The target is a TetR family transcriptional regulator from Lysobacter.

Target sequence: MDAKDAFQEGQLTAMQWALLALIEASPSRDSICATALRGVAAHDERYRQSDHSPAVREEFLKGLHTVADLLFAPRGNT

Starting minibinder: MSFREESEEVLRRFLEAGLTDMEAYRIAERALLELIEVTDNPDVAEISRKLIGLARKLAEQNPNSRKVKKVLAMMVVVKERLAREAEERRRAS

Modelled complex:
């Protein structure tokens, strides 16, 4: 897996957790966000403990958090 | 049938039809736009709009990726589930 593929894998992974949260959480934003971010955090930890190269881990986590930040940024300010 | 099984079935249909990622994206886009129209939950609508934007970029970057199509299939199933739930709430009230 090269760095571009790792970044996209991180993006796709965060999108999957968001989609699961829409199904599984109660309808409040706080519940949806908490459910999705729990899955994101579990994948973050899994990748940090993996034997992937440091560059692959960094790009995966960058893609993962870019999507998580986009989807779950606090709303209504600025 | 579980969310995962429903998503794999939709993915299978995309693959059998020979869809490009952009063609599958158009199906998923329509599904989530329909969900946005019927949902009474502004957070579902906002997250769905953001997911559409992300999915478009990924489909533009990847002509034929099973992993991208998997996420697109999940978007279709999310619409099917949440639109059904909204209808059930209306009938129960």
């Amino acid at each position: 897996m090269d760095a571009k593929d790792a970044f996209q894998e991180g993006q796709l992974t965060a999108m999957q957790w968001a989609l699961l949260a829409l199904i599984e959480a109660s309808p409040s934003r706080d519940s949806i966000c908490a459910t999705a971010l729990r899955g994101v955090a579990a994948h973050d930890e899994r990748y940090r403990q993996s034997d992937h190269s440091p560059a692959v881990r960094e790009e995966f986590l960058k893609g993962l958090h870019t999507v998580a930040d986009l989807l779950f940024a606090p709303r209504g300010n600025t | 049938m579980s969310f995962r099984e429903e998503s794999e079935e939709v993915l299978r249909r995309f693959l059998e039809a020979g869809l490009t990622d952009m063609e599958a994206y158009r199906i998923a886009e329509r599904a989530l736009l329909e969900l946005i129209e019927v949902t009474d939950n502004p957070d579902v609508a906002e997250i769905s709009r953001k997911l559409i934007g992300l999915a478009r970029k990924l489909a533009e970057q990847n002509p034929n990726s099973r992993k991208v199509k998997k996420v697109l299939a999940m978007m279709v199933v999310v619409k099917e589930r949440l639109a059904r739930e909204a209808e059930e709430r209306r009938r129960a009230s």

Every structure and binding outcome here is computed, not measured.

Each round mutates the parent, the best design so far, beginning with the starting minibinder. Binder K50 lies near the like-charged target R29, touches L71 and hydrogen bonds to L70's backbone, while binder A55 grazes target M15. Do K to E at position 50 and A to P at position 55 weaken or strengthen the predicted grip?

Prediction: Neither, it is essentially unchanged, and the parent stays. E50 forms a salt bridge with R29 but leaves L70 and L71, and P55 packs against M15. Gains and losses may cancel.

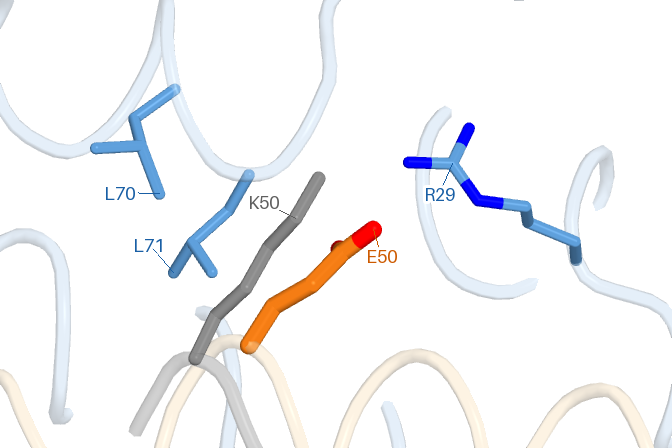
K to E at position 50 near target R29, L70 and L71, with the old side chain gray, the new orange and target residues blue. Dashes in these pictures mark polar contacts in a single prediction; only those that persist from model to model count as bonds in the text.

In binder helix 3, L51 contacts target M15, L19 and L71, and L54 contacts M15, V67, L70 and L71. With L to V at position 51 and L to A at position 54, is modelled binding worse?

Prediction: Yes, worse. Of those partners, V51 keeps only L71 and A54 only M15. The shorter side chains probably underfill this hydrophobic patch, though their effects cannot be separated.

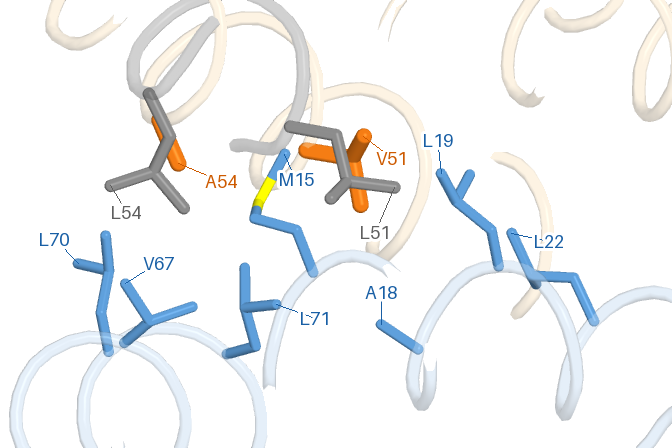
L to V at position 51 and L to A at position 54, near target M15, L19 and L71.

Binder V71, in helix 4, rests on target L12, M15 and Q16. Would V to A at position 71 mature predicted affinity?

Prediction: No, it stays flat, and the mutation is dropped. A71 only brushes L12, M15 and L19, so valine's packing here seems dispensable.

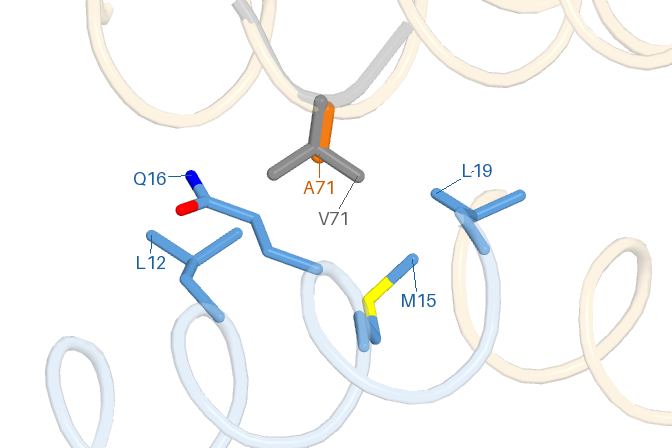
V to A at position 71, near target L12, M15 and Q16.

Binder R81 leans on target I23. Does R to F at position 81 loosen or tighten the modelled grip?

Prediction: It loosens it. F81 still contacts I23, so the ring gains no new partner. Binder D43 loses its salt bridge to target R29, but that also happened in round 1 without a net cost, leaving the cause unclear.

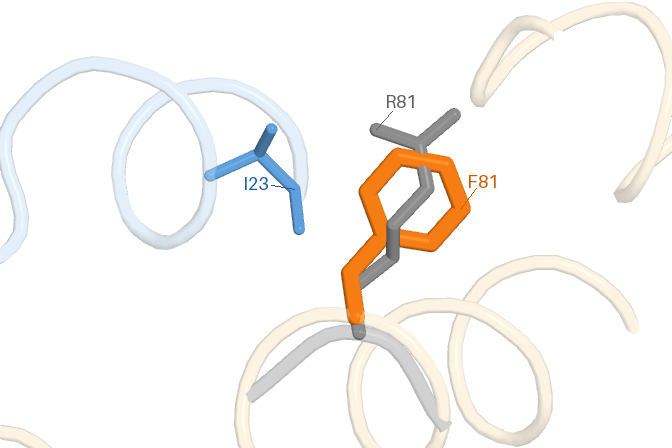
R to F at position 81, beside target I23.

Binder L54 sits among target M15, V67, L70 and L71. Is the variant with L to F at position 54 expected to bind worse?

Prediction: Yes, worse. F54 loses L71 and keeps the other three. A flat, rigid ring probably fits this site less well than leucine, although both are hydrophobic.

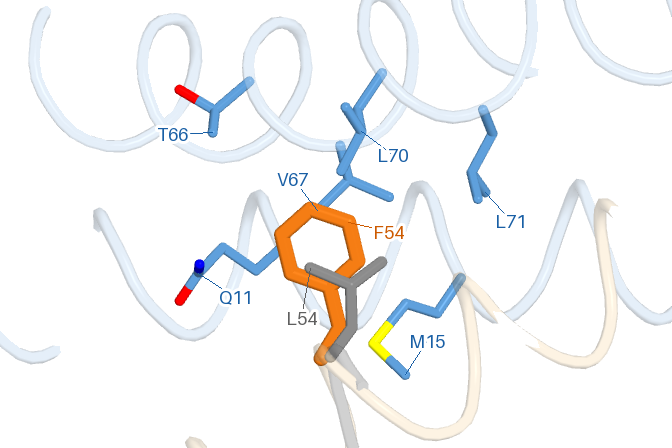
L to F at position 54, near target M15, V67, L70 and L71.

Binder I47 touches target L22, and binder K67 forms a salt bridge with target E9. Would I to V at position 47 with K to R at position 67 count as affinity-maturing in the model?

Prediction: No, the pair erodes affinity. V47 keeps L22 and adds target I32, and R67 preserves the salt bridge. Farther away, binder R81 and L82 lose target I23, which may contribute.

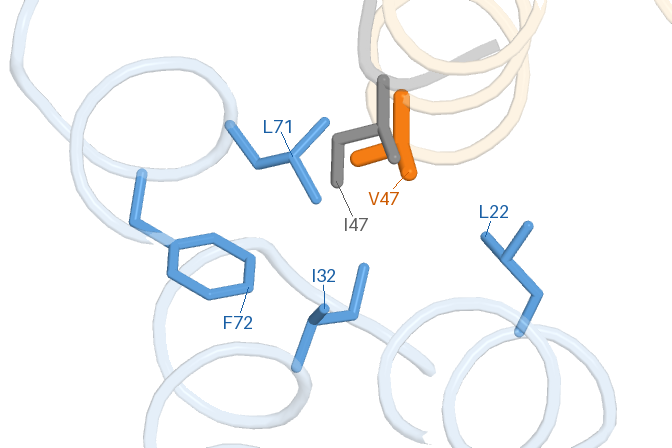
I to V at position 47, near target L22 and I32.

Binder K57 has no lasting contact with the target, while L58 packs against target Q8, L12 and M15. What do K to E at position 57 and L to S at position 58 do to the predicted grip?

Prediction: They strengthen it, and this design becomes the parent. E57 makes no lasting contact either, and S58 trades the packing for a hydrogen bond from its backbone to Q8. A polar residue may suit this spot, but the charge reversal at 57 could also be responsible.

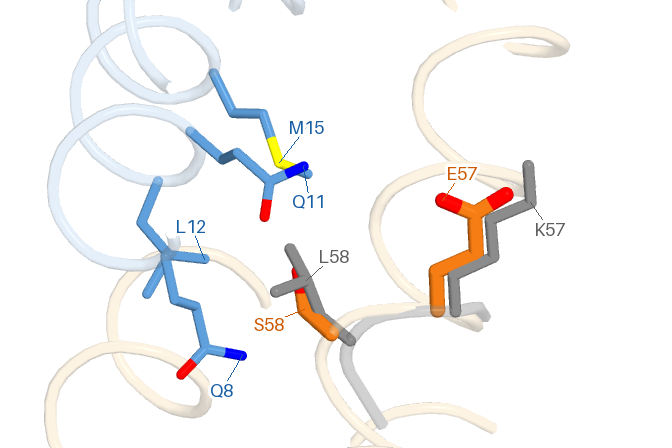
L to S at position 58 and K to E at position 57, near target Q8, L12 and M15.

Binder N41, in a loop, hydrogen bonds to the backbone of target P27. Is N to I at position 41 predicted to bind worse?

Prediction: Yes, worse. I41 lies against P27, but its side chain cannot hydrogen bond, and nonpolar contact appears a poor substitute.

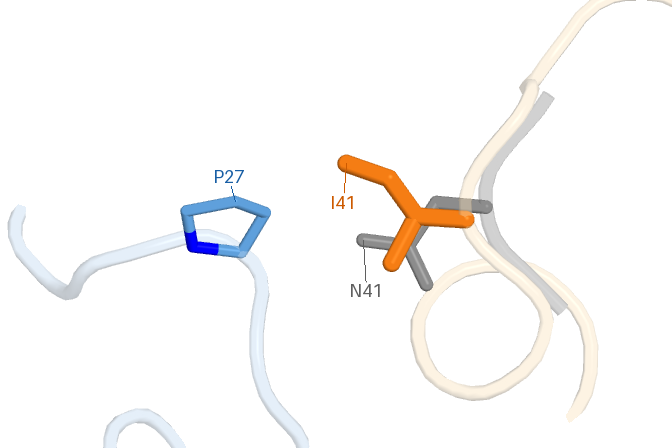
N to I at position 41, beside target P27.

Binder V44 skims target L22, and binder M74 lies across target Q16 and L19. Would V to A at position 44 and M to L at position 74 improve computed affinity?

Prediction: No, they erode it sharply. Both positions keep their partners, but binder D43 and E46 lose their salt bridges to target R29. Branched leucine may fit less well than flexible methionine, though the contacts do not explain so large a drop.

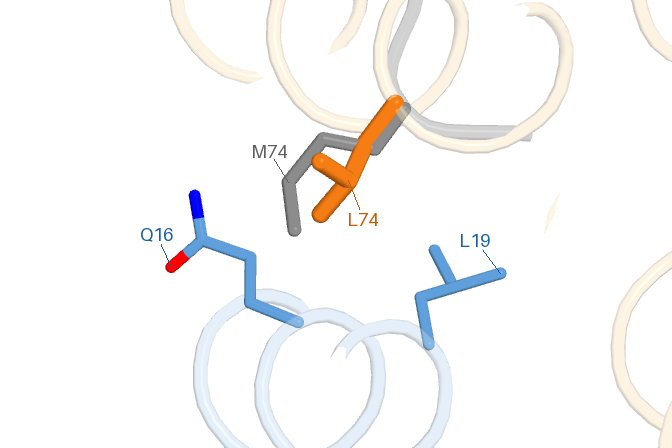
M to L at position 74, near target Q16 and L19.

Binder L54 fills the patch of target M15, V67, L70 and L71, and binder loop residue N62 hydrogen bonds to target Q8. Do L to Y at position 54 and N to Q at position 62 weaken or strengthen the expected grip?

Prediction: They weaken it greatly. Y54 touches all four residues, and Q62 keeps the hydrogen bond and adds packing on Q8. Given round 5, the ring is a reasonable suspect, now with a hydroxyl in nonpolar surroundings, but Q62 may share the cost.

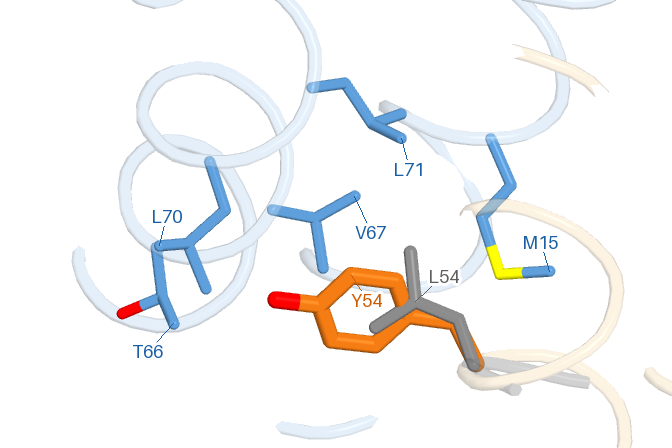
L to Y at position 54, near target M15, V67, L70 and L71.

Binder F3, in helix 1, covers target L20 and I23, while binder K70 hardly reaches target Q16. With F to K at position 3 and K to R at position 70, is predicted binding worse?

Prediction: No, about equal, and the parent stays. K3 contacts target I23 and E24, R70 remains marginal, and binder M74 picks up L20. The ring at position 3 seems replaceable.

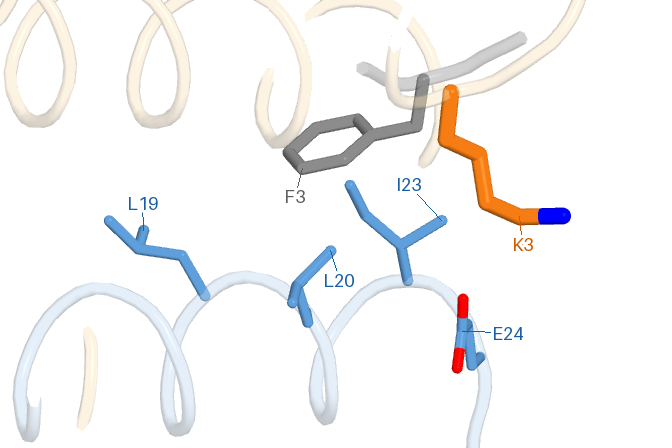
F to K at position 3, near target L20, I23 and E24.

Binder L54 spans target M15, V67, L70 and L71, and binder L82 meets target L22 and I23. Would L to V at position 54 with L to E at position 82 mature modelled affinity?

Prediction: No, it falls steeply. V54 reaches only M15, and E82 scarcely meets either partner. Thinner hydrophobic packing at both sites, with a charge beside one, is the likely reason.

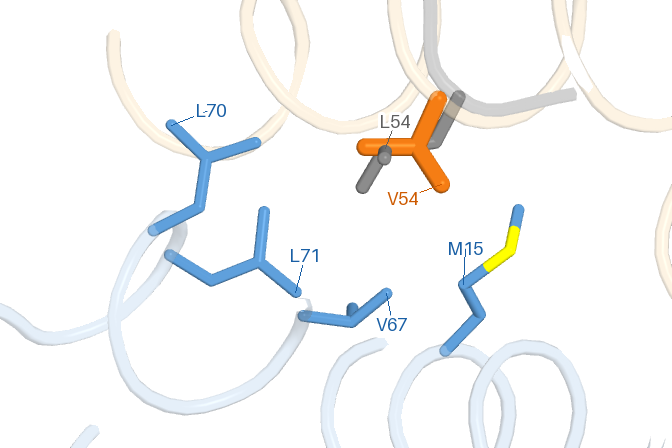
L to V at position 54, near target M15, V67, L70 and L71.

Binder N41 bonds to the backbone of target P27, and binder L51 now contacts target M15 and L19. Which way do N to V at position 41 and L to F at position 51 move the computed grip?

Prediction: They weaken it. F51 adds target L71, while V41 touches P27 without a hydrogen bond. That echoes round 8 and could suffice, so the ring's own effect is unknown.

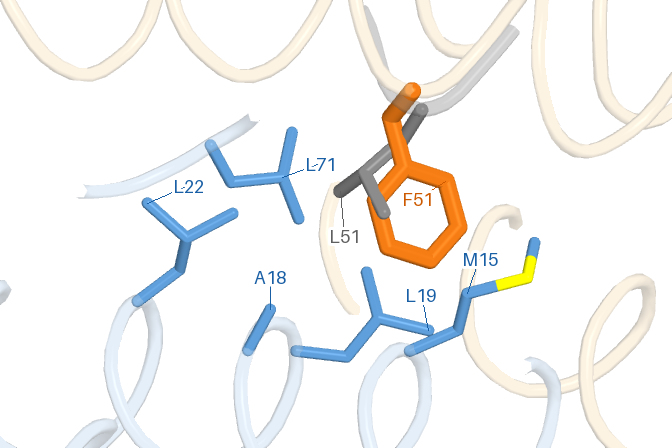
L to F at position 51, near target M15, L19 and L71.

Binder I47 contacts target L22, and binder L82 contacts target L22 and I23. Should I to Q at position 47 and L to I at position 82 be expected to worsen binding?

Prediction: Yes, by a lot. Q47 keeps L22, adds target I32 and hydrogen bonds to target L71's backbone, but I82 only grazes L22, and binder R81 also leaves I23. An amide among hydrophobic residues, or the lost packing on I23, may outweigh the new bond.

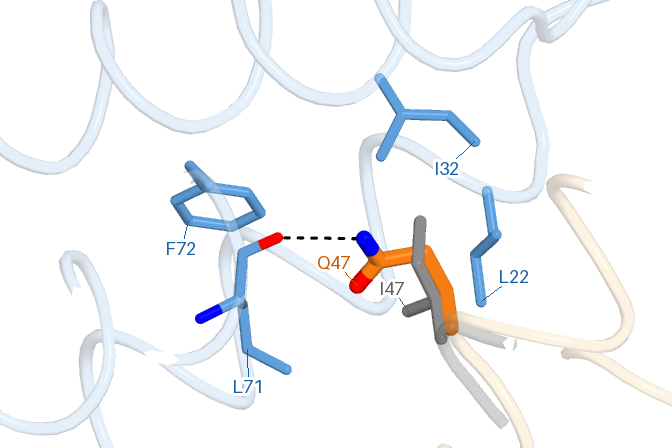
I to Q at position 47, near target L22, I32 and L71.

Binder L51 rests against target M15 and L19. Is L to I at position 51 affinity-maturing in the model?

Prediction: No, affinity stays level, and leucine is retained. I51 keeps L19 and exchanges M15 for target L71, apparently an even trade between side chains of equal size.

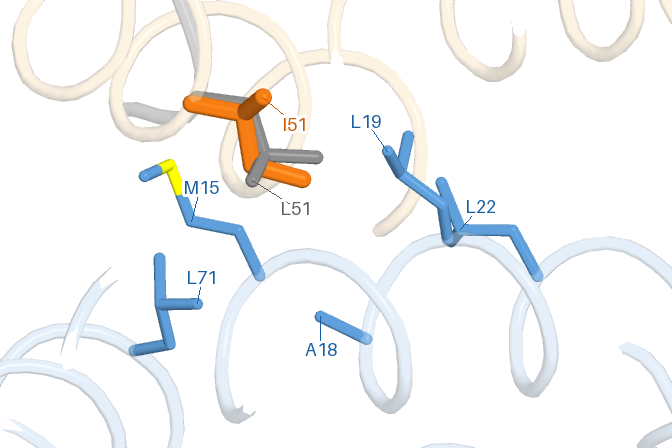
L to I at position 51, near target M15, L19 and L71.

The amide of binder N41 hydrogen bonds to target P27's backbone. Does N to D at position 41 weaken or strengthen the predicted grip?

Prediction: It weakens it severely. D41 has almost no contact with P27, and binder D43 loses its salt bridge to target R29. Like isoleucine and valine, aspartate has no side-chain donor for a backbone carbonyl, and its negative charge probably adds repulsion.

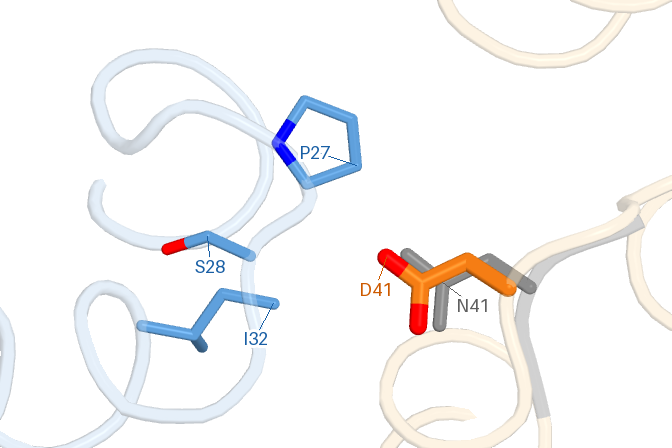
N to D at position 41, near target P27, S28 and I32.

Binder K50 sits near target R29, bonds to L70's backbone and touches L71, while binder M74 contacts target Q16 and L19. With K to E at position 50 and M to P at position 74, is computed binding worse?

Prediction: Yes, much worse. E50 keeps only L71, with no salt bridge this time, and P74 keeps only L19. Proline may distort helix 4, though round 1 tolerated one in helix 3, and E50's lost hydrogen bond may also matter.

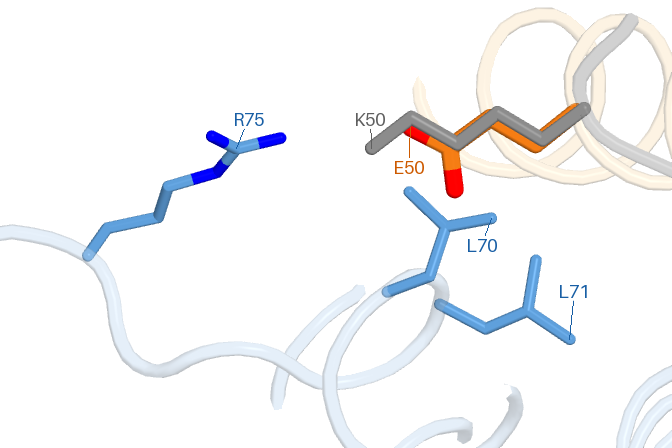
K to E at position 50, near target L70, L71 and R75.

Binder S48, in helix 3, makes no persistent target contact. Would S to L at position 48 mature predicted affinity?

Prediction: Yes, it does, giving a new parent. L48 lightly touches target L22 and binder L51 gains target A18, although binder I47 leaves L22 and both salt bridges to target R29 disappear. Leucine may steady the helix or settle the neighbouring packing, since its direct contact explains little.

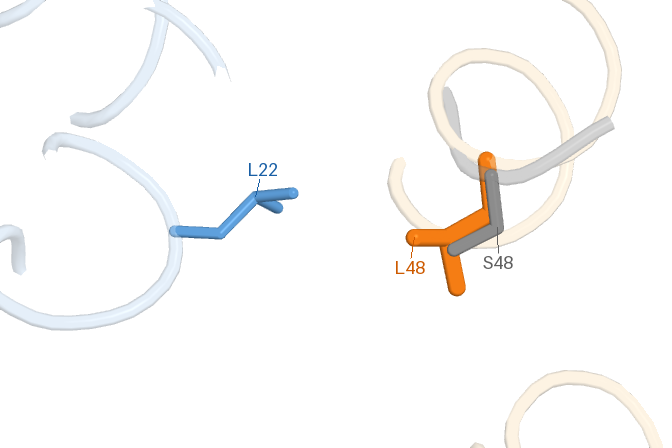
S to L at position 48, beside target L22.

Binder S58 hydrogen bonds through its backbone to target Q8. Does S to N at position 58 loosen or tighten the modelled grip?

Prediction: Neither, it holds about steady, and serine stays. N58 keeps that bond, adds another to Q8 and packs against Q8 and target L12. Extra contact here seems to bring no net gain.

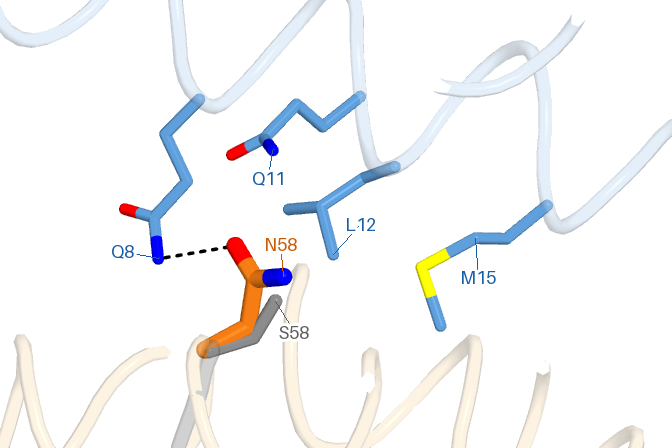
S to N at position 58, near target Q8 and L12.

The best design carries S to L at position 48, K to E at position 57 and L to S at position 58. It is predicted to bind far better than the start, with a confidently modelled interface.

Final sequence: MSFREESEEVLRRFLEAGLTDMEAYRIAERALLELIEVTDNPDVAEILRKLIGLARESAEQNPNSRKVKKVLAMMVVVKERLAREAEERRRAS

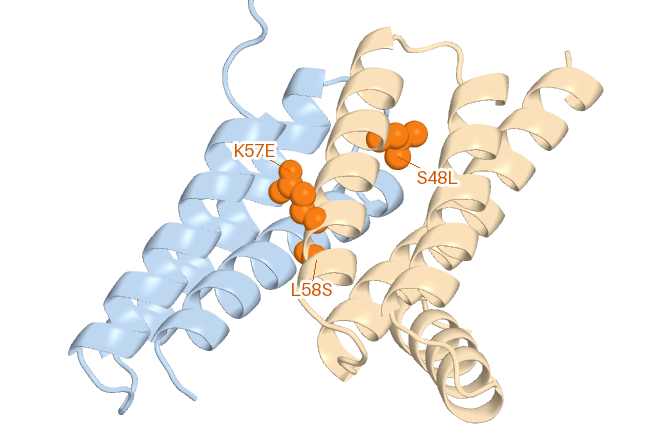
The final complex, with the target pale blue, the binder pale orange and side chains that differ from the start as orange spheres.

The predictions favor a binder that covers the target's hydrophobic surface with well-fitted aliphatic side chains. Binder position 54 prefers leucine against target M15, V67, L70 and L71, as every design with a smaller or aromatic residue there fares worse. Position 51 accepts leucine or isoleucine against target L19, and leucine beats serine at 48. Binder M74, M75, V78, R81 and L82 cover target L19, L22 and I23 between them. R81 is preferred to phenylalanine, and M74, L82 and I47 are safest kept, though they were only changed alongside other mutations. Binder positions 3 and 71 look more forgiving.

Among the polar contacts, the predictions favor asparagine at binder position 41 for the backbone of target P27, and serine or asparagine at 58, together with E57, near target Q8. The best design also keeps binder N62 on target Q8, K67 on E9, K50 on L70's backbone and D43 on R75, while salt bridges to target R29 appear optional. The clearest things to avoid are a hydrophobic or acidic residue at 41, a ring or short side chain at 54, and probably proline at 74.